Engineer: The target is desulfoferrodoxin from Nitrospinota, possibly just one domain of it, and the binder is a nanobody. Residues are numbered sequentially along each chain as shown.
Target: MARGLLATAGLLVLNPLKNAFAENYAASKAEPDLLARINRAKDPGTLRGLEVGHAPQIKSPDAVKAGEPFEVEVAVGQKLHEMIPTHYIDWIDLYAGEIFLTKMVLTPNLTQPVFKTMLVLRESAALRAVEHCNIHGLWEGTKRIEVV
Starting nanobody: QVQLVETGGGLVQAGGSLRLSCAASGRPLSRYKIAWFRQAPGTEREFVALIFPSGVPYYADSVKGRFVISRDNDKNMAYLQMNSLKSEDTAIYYCGASNSPTFTSDNLEGKMNYWGQGTQVTVSS

Predicted complex (target, then binder):
């Protein structure tokens, strides 16, 4: 599966697909239940187990003015995930509701799973960050931003 | 339709605290943005604080750090806790509710669909 295609295993959707030796080796060691779904923290206020390193963390203001740029940081996870060839985050997608905003593609050994970007919103929305770990599957974190 | 009634106004000395309540009837407040405005004699009504259905607050610069807006959807109430009161805070305080999907900071007052009758707050020196 090409690296870009599964970027949208959430919603919108969004569509769309991978090297191959590292992904195949890592997948053979992955937990099958985690690969079957998009995973989320059970309680975002109290992260446990795999959630600590995998649940995307979104840092932003809680309220912003319509049309005024603001900074968002997305990190995977609360403790930054390792980035070695056998265990790494290969991308992070960011959405506002159903609207795809941006994708960061990561390189093991050379990048860290964190980025900052500037956004503009004109309506309140839930930001959704989705990341893919080669062993532990897809994880989503969300944060609602109110627009005034 | 929603009816709003403010209570908790009164006379208080500067530096003191006061808590206003906004009771709603008719429909649940849970879907509404709730805001407080105030009007002193001879002035236009001004925005004080707003709370979204999500619980996220937004404040006018003049009250940040001193006032706290909150809501209790189970009791169909919203509140304004006013601390460190100053003589400049003397005004009639109004609560308003909005279900407008096109809400912008440019015209918060004009987006309110329902208003209460107001409660007087007087801060003495």
């Amino acid at each position: 599966m090409a690296r870009g295609l599964l970027a949208t295993a959430g919603l919108l959707v969004l569509n769309p697909l991978k090297n191959a030796f590292a992904e195949n080796y890592a997948a053979s060691k992955a937990e099958p239940d985690l690969l079957a779904r998009i995973n989320r923290a059970k309680d975002p206020g109290t992260l446990r187990g795999l959630e600590v390193g995998h649940a995307p963390q979104i840092k932003s203001p809680d309220a912003v003015k319509a049309g005024e740029p603001f900074e968002v940081e997305v990190a995977v996870g609360q403790k930054l995930h390792e980035m070695i060839p056998t265990h790494y985050i290969d991308w992070i997608d960011l959405y506002a509701g159903e609207i795809f905003l941006t994708k960061m593609v990561l390189t093991p050994n050379l990048t860290q799973p964190v980025f900052k970007t500037m956004l503009v919103l004109r309506e309140s929305a839930a930001l959704r960050a989705v990341e893919h770990c080669n062993i532990h599957g897809l994880w989503e974190g969300t944060k609602r931003i109110e627009v005034v | 339709q929603v009816q709003l009634v403010e209570t908790g106004g009164g006379l208080v000395q500067a530096g003191g605290s006061l808590r206003l309540s906004c009771a709603a009837s008719g429909r649940p407040l849970s879907r509404y943005k709730i805001a407080w405005f105030r009007q002193a004699p001879g002035t236009e009504r001004e925005f004080v604080a707003l709370i979204f259905p999500s619980g996220v607050p937004y404040y006018a610069d003049s009250v940040k750090g001193r006032f706290v807006i909150s809501r209790d959807n189970d009791k169909n109430m919203a509140y304004l806790q006013m601390n460190s009161l100053k003589s400049e805070d003397t005004a009639i305080y109004y609560c308003g509710a909005s279900n407008s999907p096109t809400f912008t900071s440019d015209n918060l007052e004009g987006k309110m669909n329902y208003w209460g009758q107001g409660t007087q707050v007087t801060v003495s020196s």
How does the starting design sit?

Analyst: Everything here, poses and outcomes alike, is computed; no assay stands behind it. In the model, the nanobody covers two target strands, A63 to K65 and E146 to V148, with D62, E123 and S124 in loops nearby. From the binder's CDR2, F52 lies against the target's E146 and V148, V56 against D62 and E146, and Y58 against V148, while S54 hydrogen-bonds to E146. From CDR3, S105 contacts V148 and pairs with it backbone to backbone. So the site offers a greasy patch around V148, with charged residues at its edges.

Engineer: The first candidate carries the edits Y58W in CDR2 and S105L in CDR3. Y58 rests on V148, and S105 holds V148 through its backbone and by contact. Does the Y58W and S105L variant represent an improvement in binding to the target?

Analyst: Yes, a predicted improvement, and it becomes the best design so far. W58 now reaches A63 and K65 as well as V148, whereas L105 makes no lasting contact. The larger aromatic probably helps by covering more of the strand, though the two edits aren't separated.

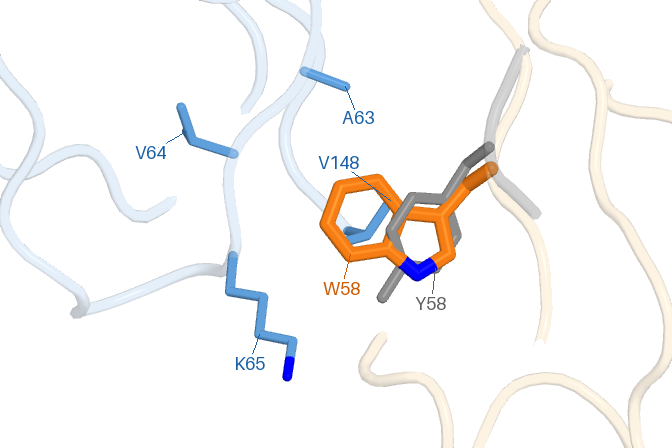
Y58W near the target's A63, V64, K65 and V148, with the old side chain gray, the new one orange and the target's residues blue. In every panel, a dashed line is a polar contact in that particular model; the text goes by what most predictions agree on, which may be fewer bonds.

Engineer: Next come F103L and L108F, both in CDR3. F103 sits on V148; L108 has no lasting contact. Is the pair favourable or unfavourable for binding?

Analyst: Favourable, by prediction, so both edits are kept. F108 takes up a place on V148, while L103 only grazes V147 and V148. Nearby, T104 gains V148 and L105 gains K65. A likely reason is that V148 keeps an aromatic partner while neighbouring residues add contacts.

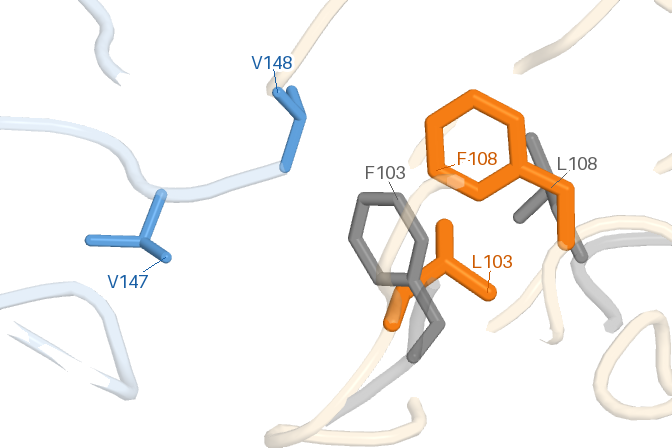
F103L and L108F beside the target's V147 and V148.

Engineer: Now L103N with L105I. L103 lightly touches V147 and V148, and L105 lies on K65 and V148. Does this candidate weaken or strengthen binding to the target?

Analyst: It weakens binding, the model predicts, so L103 and L105 stay. N103's side chain gains a hydrogen bond to the backbone of V147, but I105 keeps only K65, and T104 loses V148. One hydrogen bond probably doesn't repay the lost greasy contact.

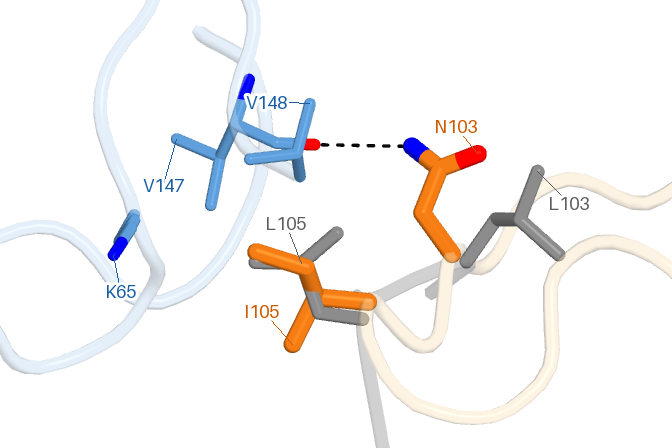
L103N and L105I near the target's K65, V147 and V148.

Engineer: The next candidate has T104M and L105W. T104 contacts A66 and V148; L105 contacts K65 and V148. Do these edits weaken binding?

Analyst: No, they are predicted to strengthen it, and this becomes the best design so far. W105 holds the same two residues, K65 and V148, with a bigger aromatic surface. M104 keeps only a light touch on V148, but L103 now rests on V148 too. The broader side chain at 105 is a plausible cause, not an isolated one.

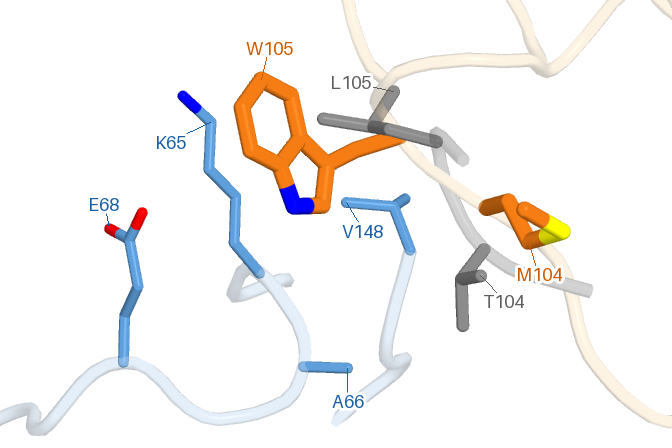
T104M and L105W near the target's K65, A66, E68 and V148.

Engineer: Consider P57L in CDR2 with F108Y in CDR3. P57 just brushes A63, and F108 lies on V148. Does this variant represent an improvement?

Analyst: No, a large predicted regression; the best design so far stands. The model finds no pose it can trust, so there are no new contacts to read. Tyrosine's added hydroxyl may suit greasy V148 less well than phenylalanine, but P57L could equally be to blame.

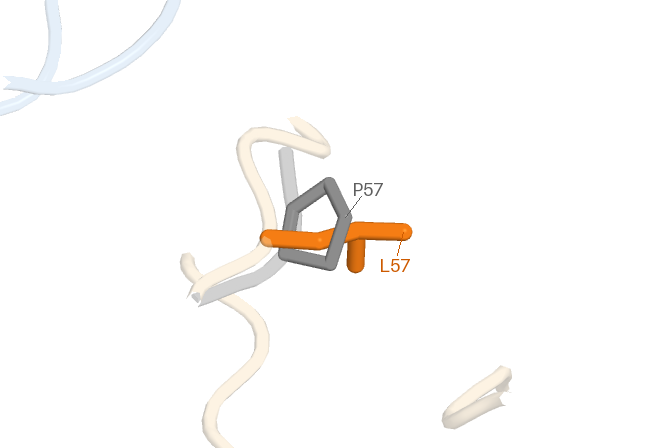
P57L laid onto the earlier design's pose, with no target residue close enough to be drawn.

Engineer: What about W105Q and F108D? W105 covers K65 and V148, and F108 covers V148. Favourable or unfavourable?

Analyst: Unfavourable, and by a wide margin in the predictions, so neither edit is kept. The binding pose is no longer reliable. Two aromatics give way to polar or charged side chains, which probably strips the patch at V148 of greasy cover.

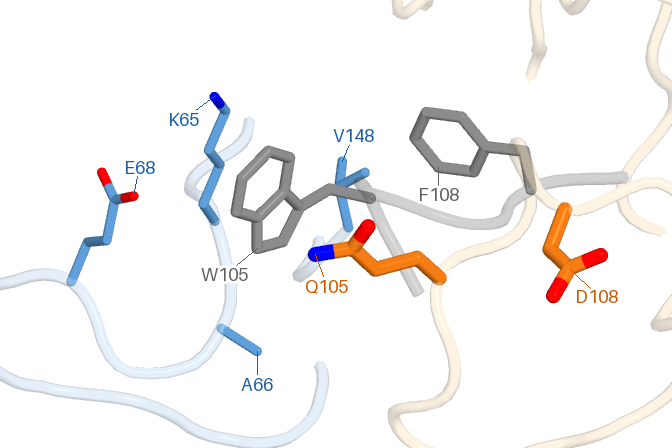
W105Q and F108D near the target's K65, A66, E68 and V148.

Engineer: Back in CDR2, V56K comes with W58E. V56 touches D62 and E146; W58 spans A63, V64, K65 and V148. Does the pair weaken or strengthen binding?

Analyst: It weakens binding severely, as modelled, and is dropped. No dependable pose emerges, even though K56 would face acidic residues and E58 would be near a lysine. Those opposite charges apparently don't make up for the lost greasy surface, most of it W58's.

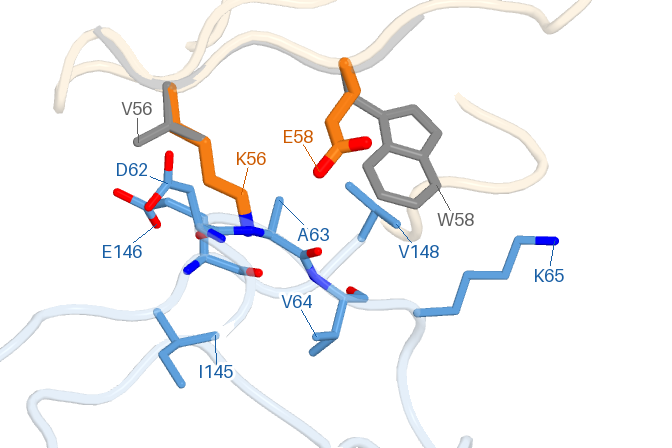
V56K and W58E laid onto the earlier design's pose, near the target's D62, A63, V64, K65, I145, E146 and V148.

Engineer: Then F52Q and P57S. F52 sits on E146 and V148, and P57 only skims A63. Do they weaken binding?

Analyst: Yes, by a large predicted margin, so F52 and P57 remain. The model can't place the candidate with confidence. Glutamine is polar and lacks the aromatic ring that F52 lays on V148, which may be the larger loss.

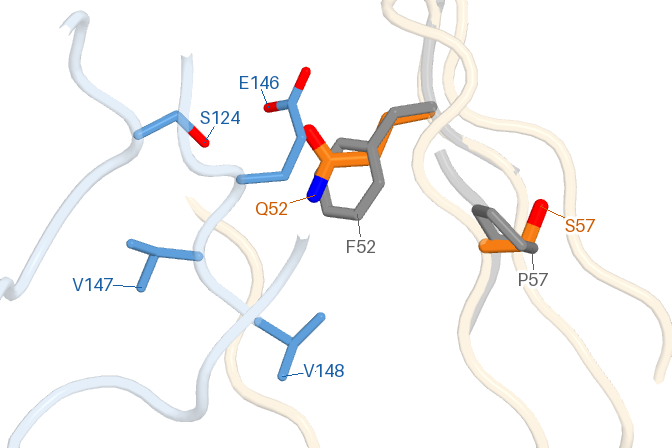
F52Q and P57S laid onto the earlier design's pose, near the target's S124, E146, V147 and V148.

Engineer: F52A now pairs with W105M. F52 contacts E146 and V148, and W105 contacts K65 and V148. Is that an improvement?

Analyst: No, a steep regression by prediction, and it goes no further. The pose is again untrustworthy. Both replacements are nonpolar, so greasiness alone doesn't seem enough; the likely loss is aromatic bulk, at one position or both.

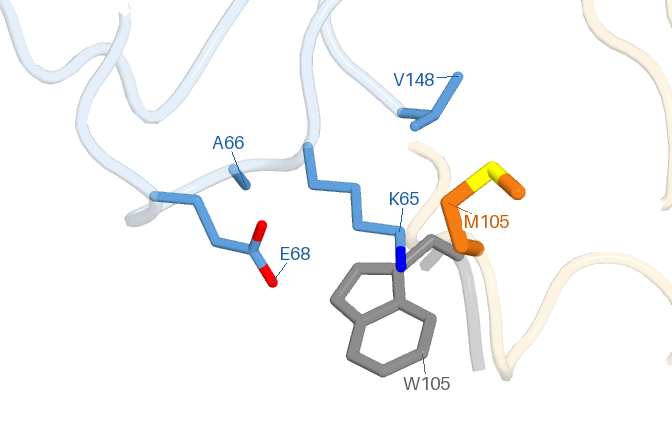
W105M laid onto the earlier design's pose, near the target's K65, A66, E68 and V148.

Engineer: The next edits are S54G and T102S. S54 hydrogen-bonds to E146, and T102 has a faint contact with E123. Favourable or unfavourable?

Analyst: Unfavourable: binding is predicted to be worse, though not drastically so, and the best design so far is unchanged. Neither G54 nor S102 has a lasting target contact, and L103 comes away from V148. Glycine has no side chain to bond with E146, which probably accounts for part of the drop.

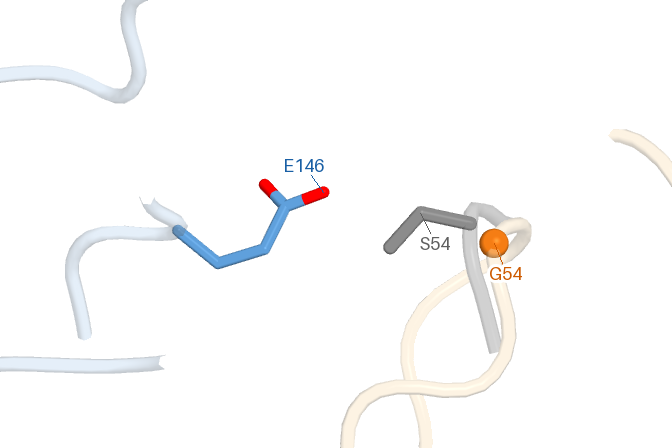
S54G beside the target's E146.

Engineer: W58Y and W105S come together next. W58 covers A63, V64, K65 and V148, and W105 covers K65 and V148. Does this weaken or strengthen binding?

Analyst: It weakens binding greatly in the predictions, so both tryptophans stay. Here the contacts can be read: Y58 and S105 each keep only V148, and L103 loses it. M104 gains A66, which doesn't compensate. The smaller side chains probably leave K65 and its strand uncovered.

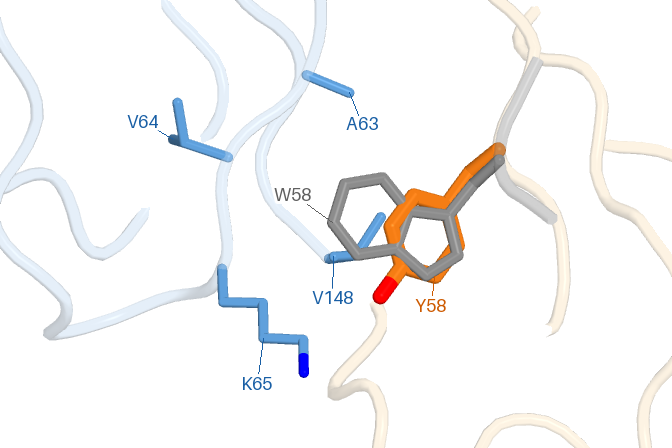
W58Y near the target's A63, V64, K65 and V148.

Engineer: P57I with W105Q: P57 grazes A63, and W105 rests on K65 and V148. Does the pair weaken binding?

Analyst: Yes, heavily, according to the model, and neither edit is carried forward. No pose holds up. Q105 also fails alongside F108D, which fits a need for a large aromatic there, but P57I may contribute.

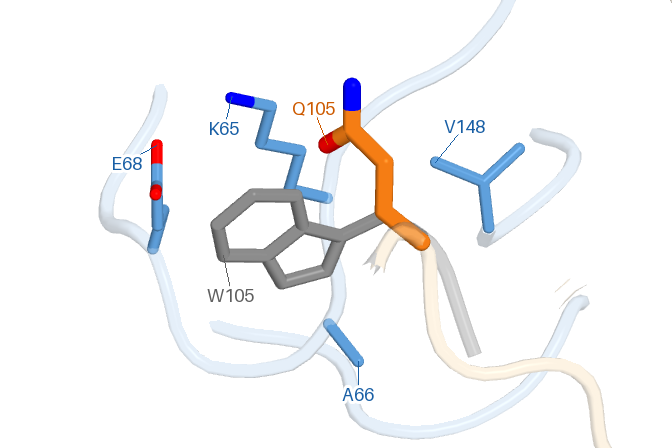
W105Q laid onto the earlier design's pose, near the target's K65, A66, E68 and V148.

Engineer: Next, V56E and W58I. V56 touches D62 and E146, and W58 spans A63, V64, K65 and V148. Is this an improvement?

Analyst: No, a major predicted regression, so V56 and W58 are retained. The pose can't be relied on. E56 would put a negative charge beside two acidic residues, and I58 is greasy but much smaller than tryptophan; either could do the harm.

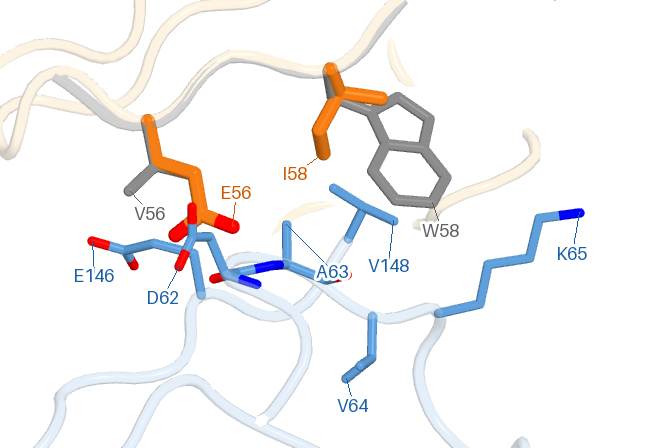
V56E and W58I laid onto the earlier design's pose, near the target's D62, A63, V64, K65, E146 and V148.

Engineer: F52G and P57V? F52 lies on E146 and V148, while P57 has slight contact with A63. Favourable or unfavourable?

Analyst: Strongly unfavourable, by prediction; the best design so far holds. The model offers no credible pose. Glycine leaves nothing to cover V148 from position 52, a probable cause, though P57V isn't cleared.

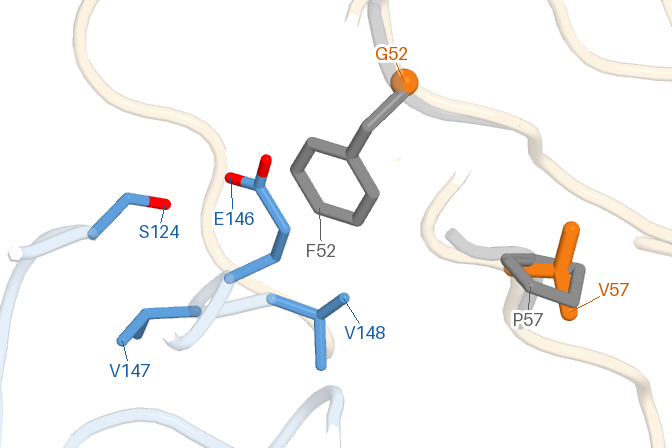
F52G and P57V laid onto the earlier design's pose, near the target's S124, E146, V147 and V148.

Engineer: F52E arrives with L103I. F52 contacts E146 and V148; L103 contacts V148. Weaker or stronger?

Analyst: Much weaker, the predictions say, and the edits are discarded. The pose is lost to confident reading. E52 would bring a negative charge towards the target's own E146 and give up the ring, so it is the likelier culprit, but L103I isn't tested alone.

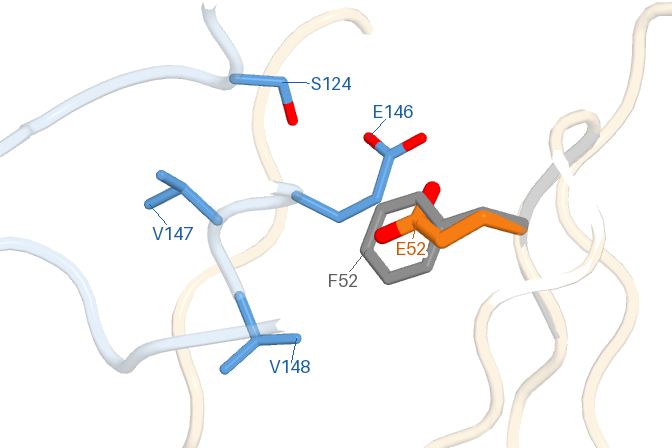
F52E laid onto the earlier design's pose, near the target's S124, E146, V147 and V148.

Engineer: Now V56Y and T102Q. V56 touches D62 and E146, and T102 faintly touches E123. Do they weaken binding?

Analyst: Yes, they are predicted to weaken it a great deal, so V56 and T102 stay. Yet Y56 keeps D62 and E146 and adds A63, and Q102 sits more firmly on E123. The contacts don't explain this result.

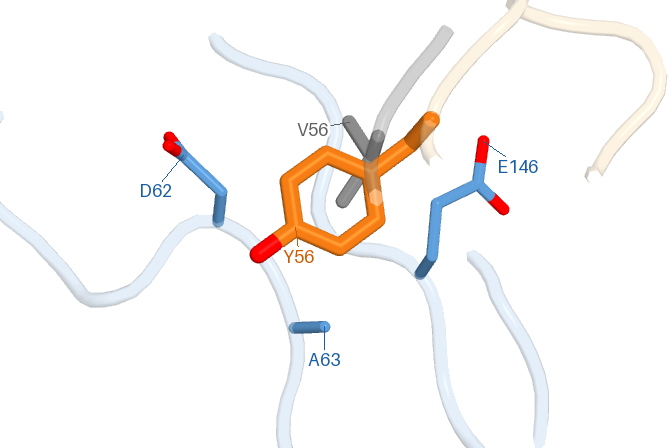
V56Y near the target's D62, A63 and E146.

Engineer: P57R and W105P are next. P57 brushes A63, and W105 covers K65 and V148. An improvement?

Analyst: No, a large regression in the model, and the best design so far stays. There is no trustworthy pose. Proline is far smaller than tryptophan and not aromatic, which may uncover K65 and V148; the effect of P57R can't be separated.

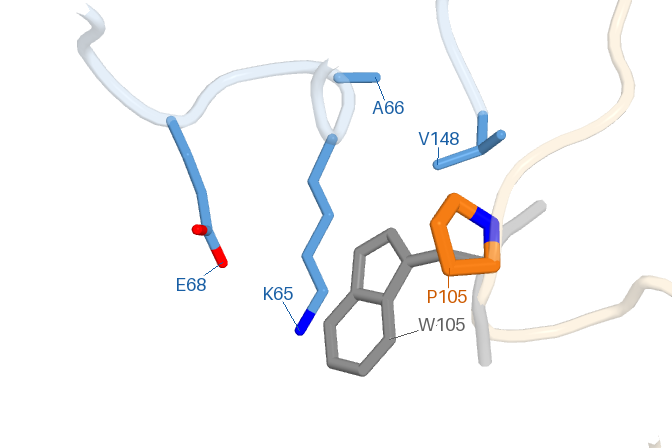
W105P laid onto the earlier design's pose, near the target's K65, A66, E68 and V148.

Engineer: And F52P with V56S? F52 sits on E146 and V148, V56 on D62 and E146. Favourable or unfavourable?

Analyst: Very unfavourable, as predicted, and neither is adopted. Once more the pose is unreliable. Both edits shrink greasy side chains in CDR2, so lost cover is a reasonable guess.

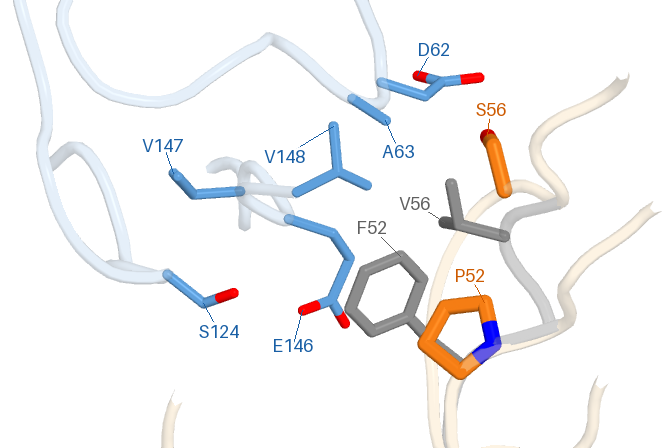
F52P and V56S laid onto the earlier design's pose, near the target's D62, A63, S124, E146, V147 and V148.

Engineer: Which design finishes best?

Analyst: The one that gained T104M and L105W. Relative to the start it carries Y58W, F103L, T104M, S105W and L108F, and its predicted binding is far better, with moderate confidence in the interface.
Final nanobody: QVQLVETGGGLVQAGGSLRLSCAASGRPLSRYKIAWFRQAPGTEREFVALIFPSGVPWYADSVKGRFVISRDNDKNMAYLQMNSLKSEDTAIYYCGASNSPTLMWDNFEGKMNYWGQGTQVTVSS

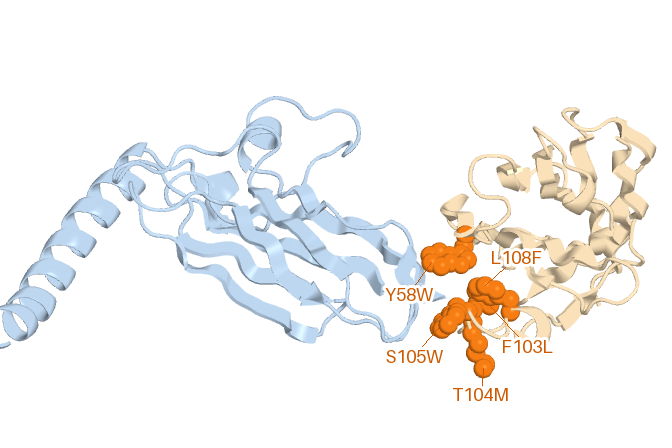
The whole final complex, target pale blue and binder pale orange, with the side chains that differ from the start as orange spheres.

Engineer: So what does this target want from a binder?

Analyst: The predictions favor broad, greasy, mostly aromatic cover over V148 and the neighbouring strand. On the binder, W58 spans A63 to K65 and V148, W105 covers K65 and V148, and F52 and F108 add aromatic contact at V148. Every replacement tried for these four in the final design scores as a large loss, but always with a second edit, so no single position is proven decisive. L103 adds a smaller greasy contact.

At the edge, S54 suits E146 through a hydrogen bond, and a compact, greasy V56 fits between D62 and E146. Lysine, glutamate, tyrosine and serine all fare badly at 56, again in pairs. P57 touches little, yet all five candidates that change it fail, so keeping it is the cautious choice.

What to avoid, then, is polar, charged or small side chains where the aromatics meet V148, and trading greasy cover for a lone hydrogen bond. Added contacts aren't a guarantee either, as V56Y with T102Q shows.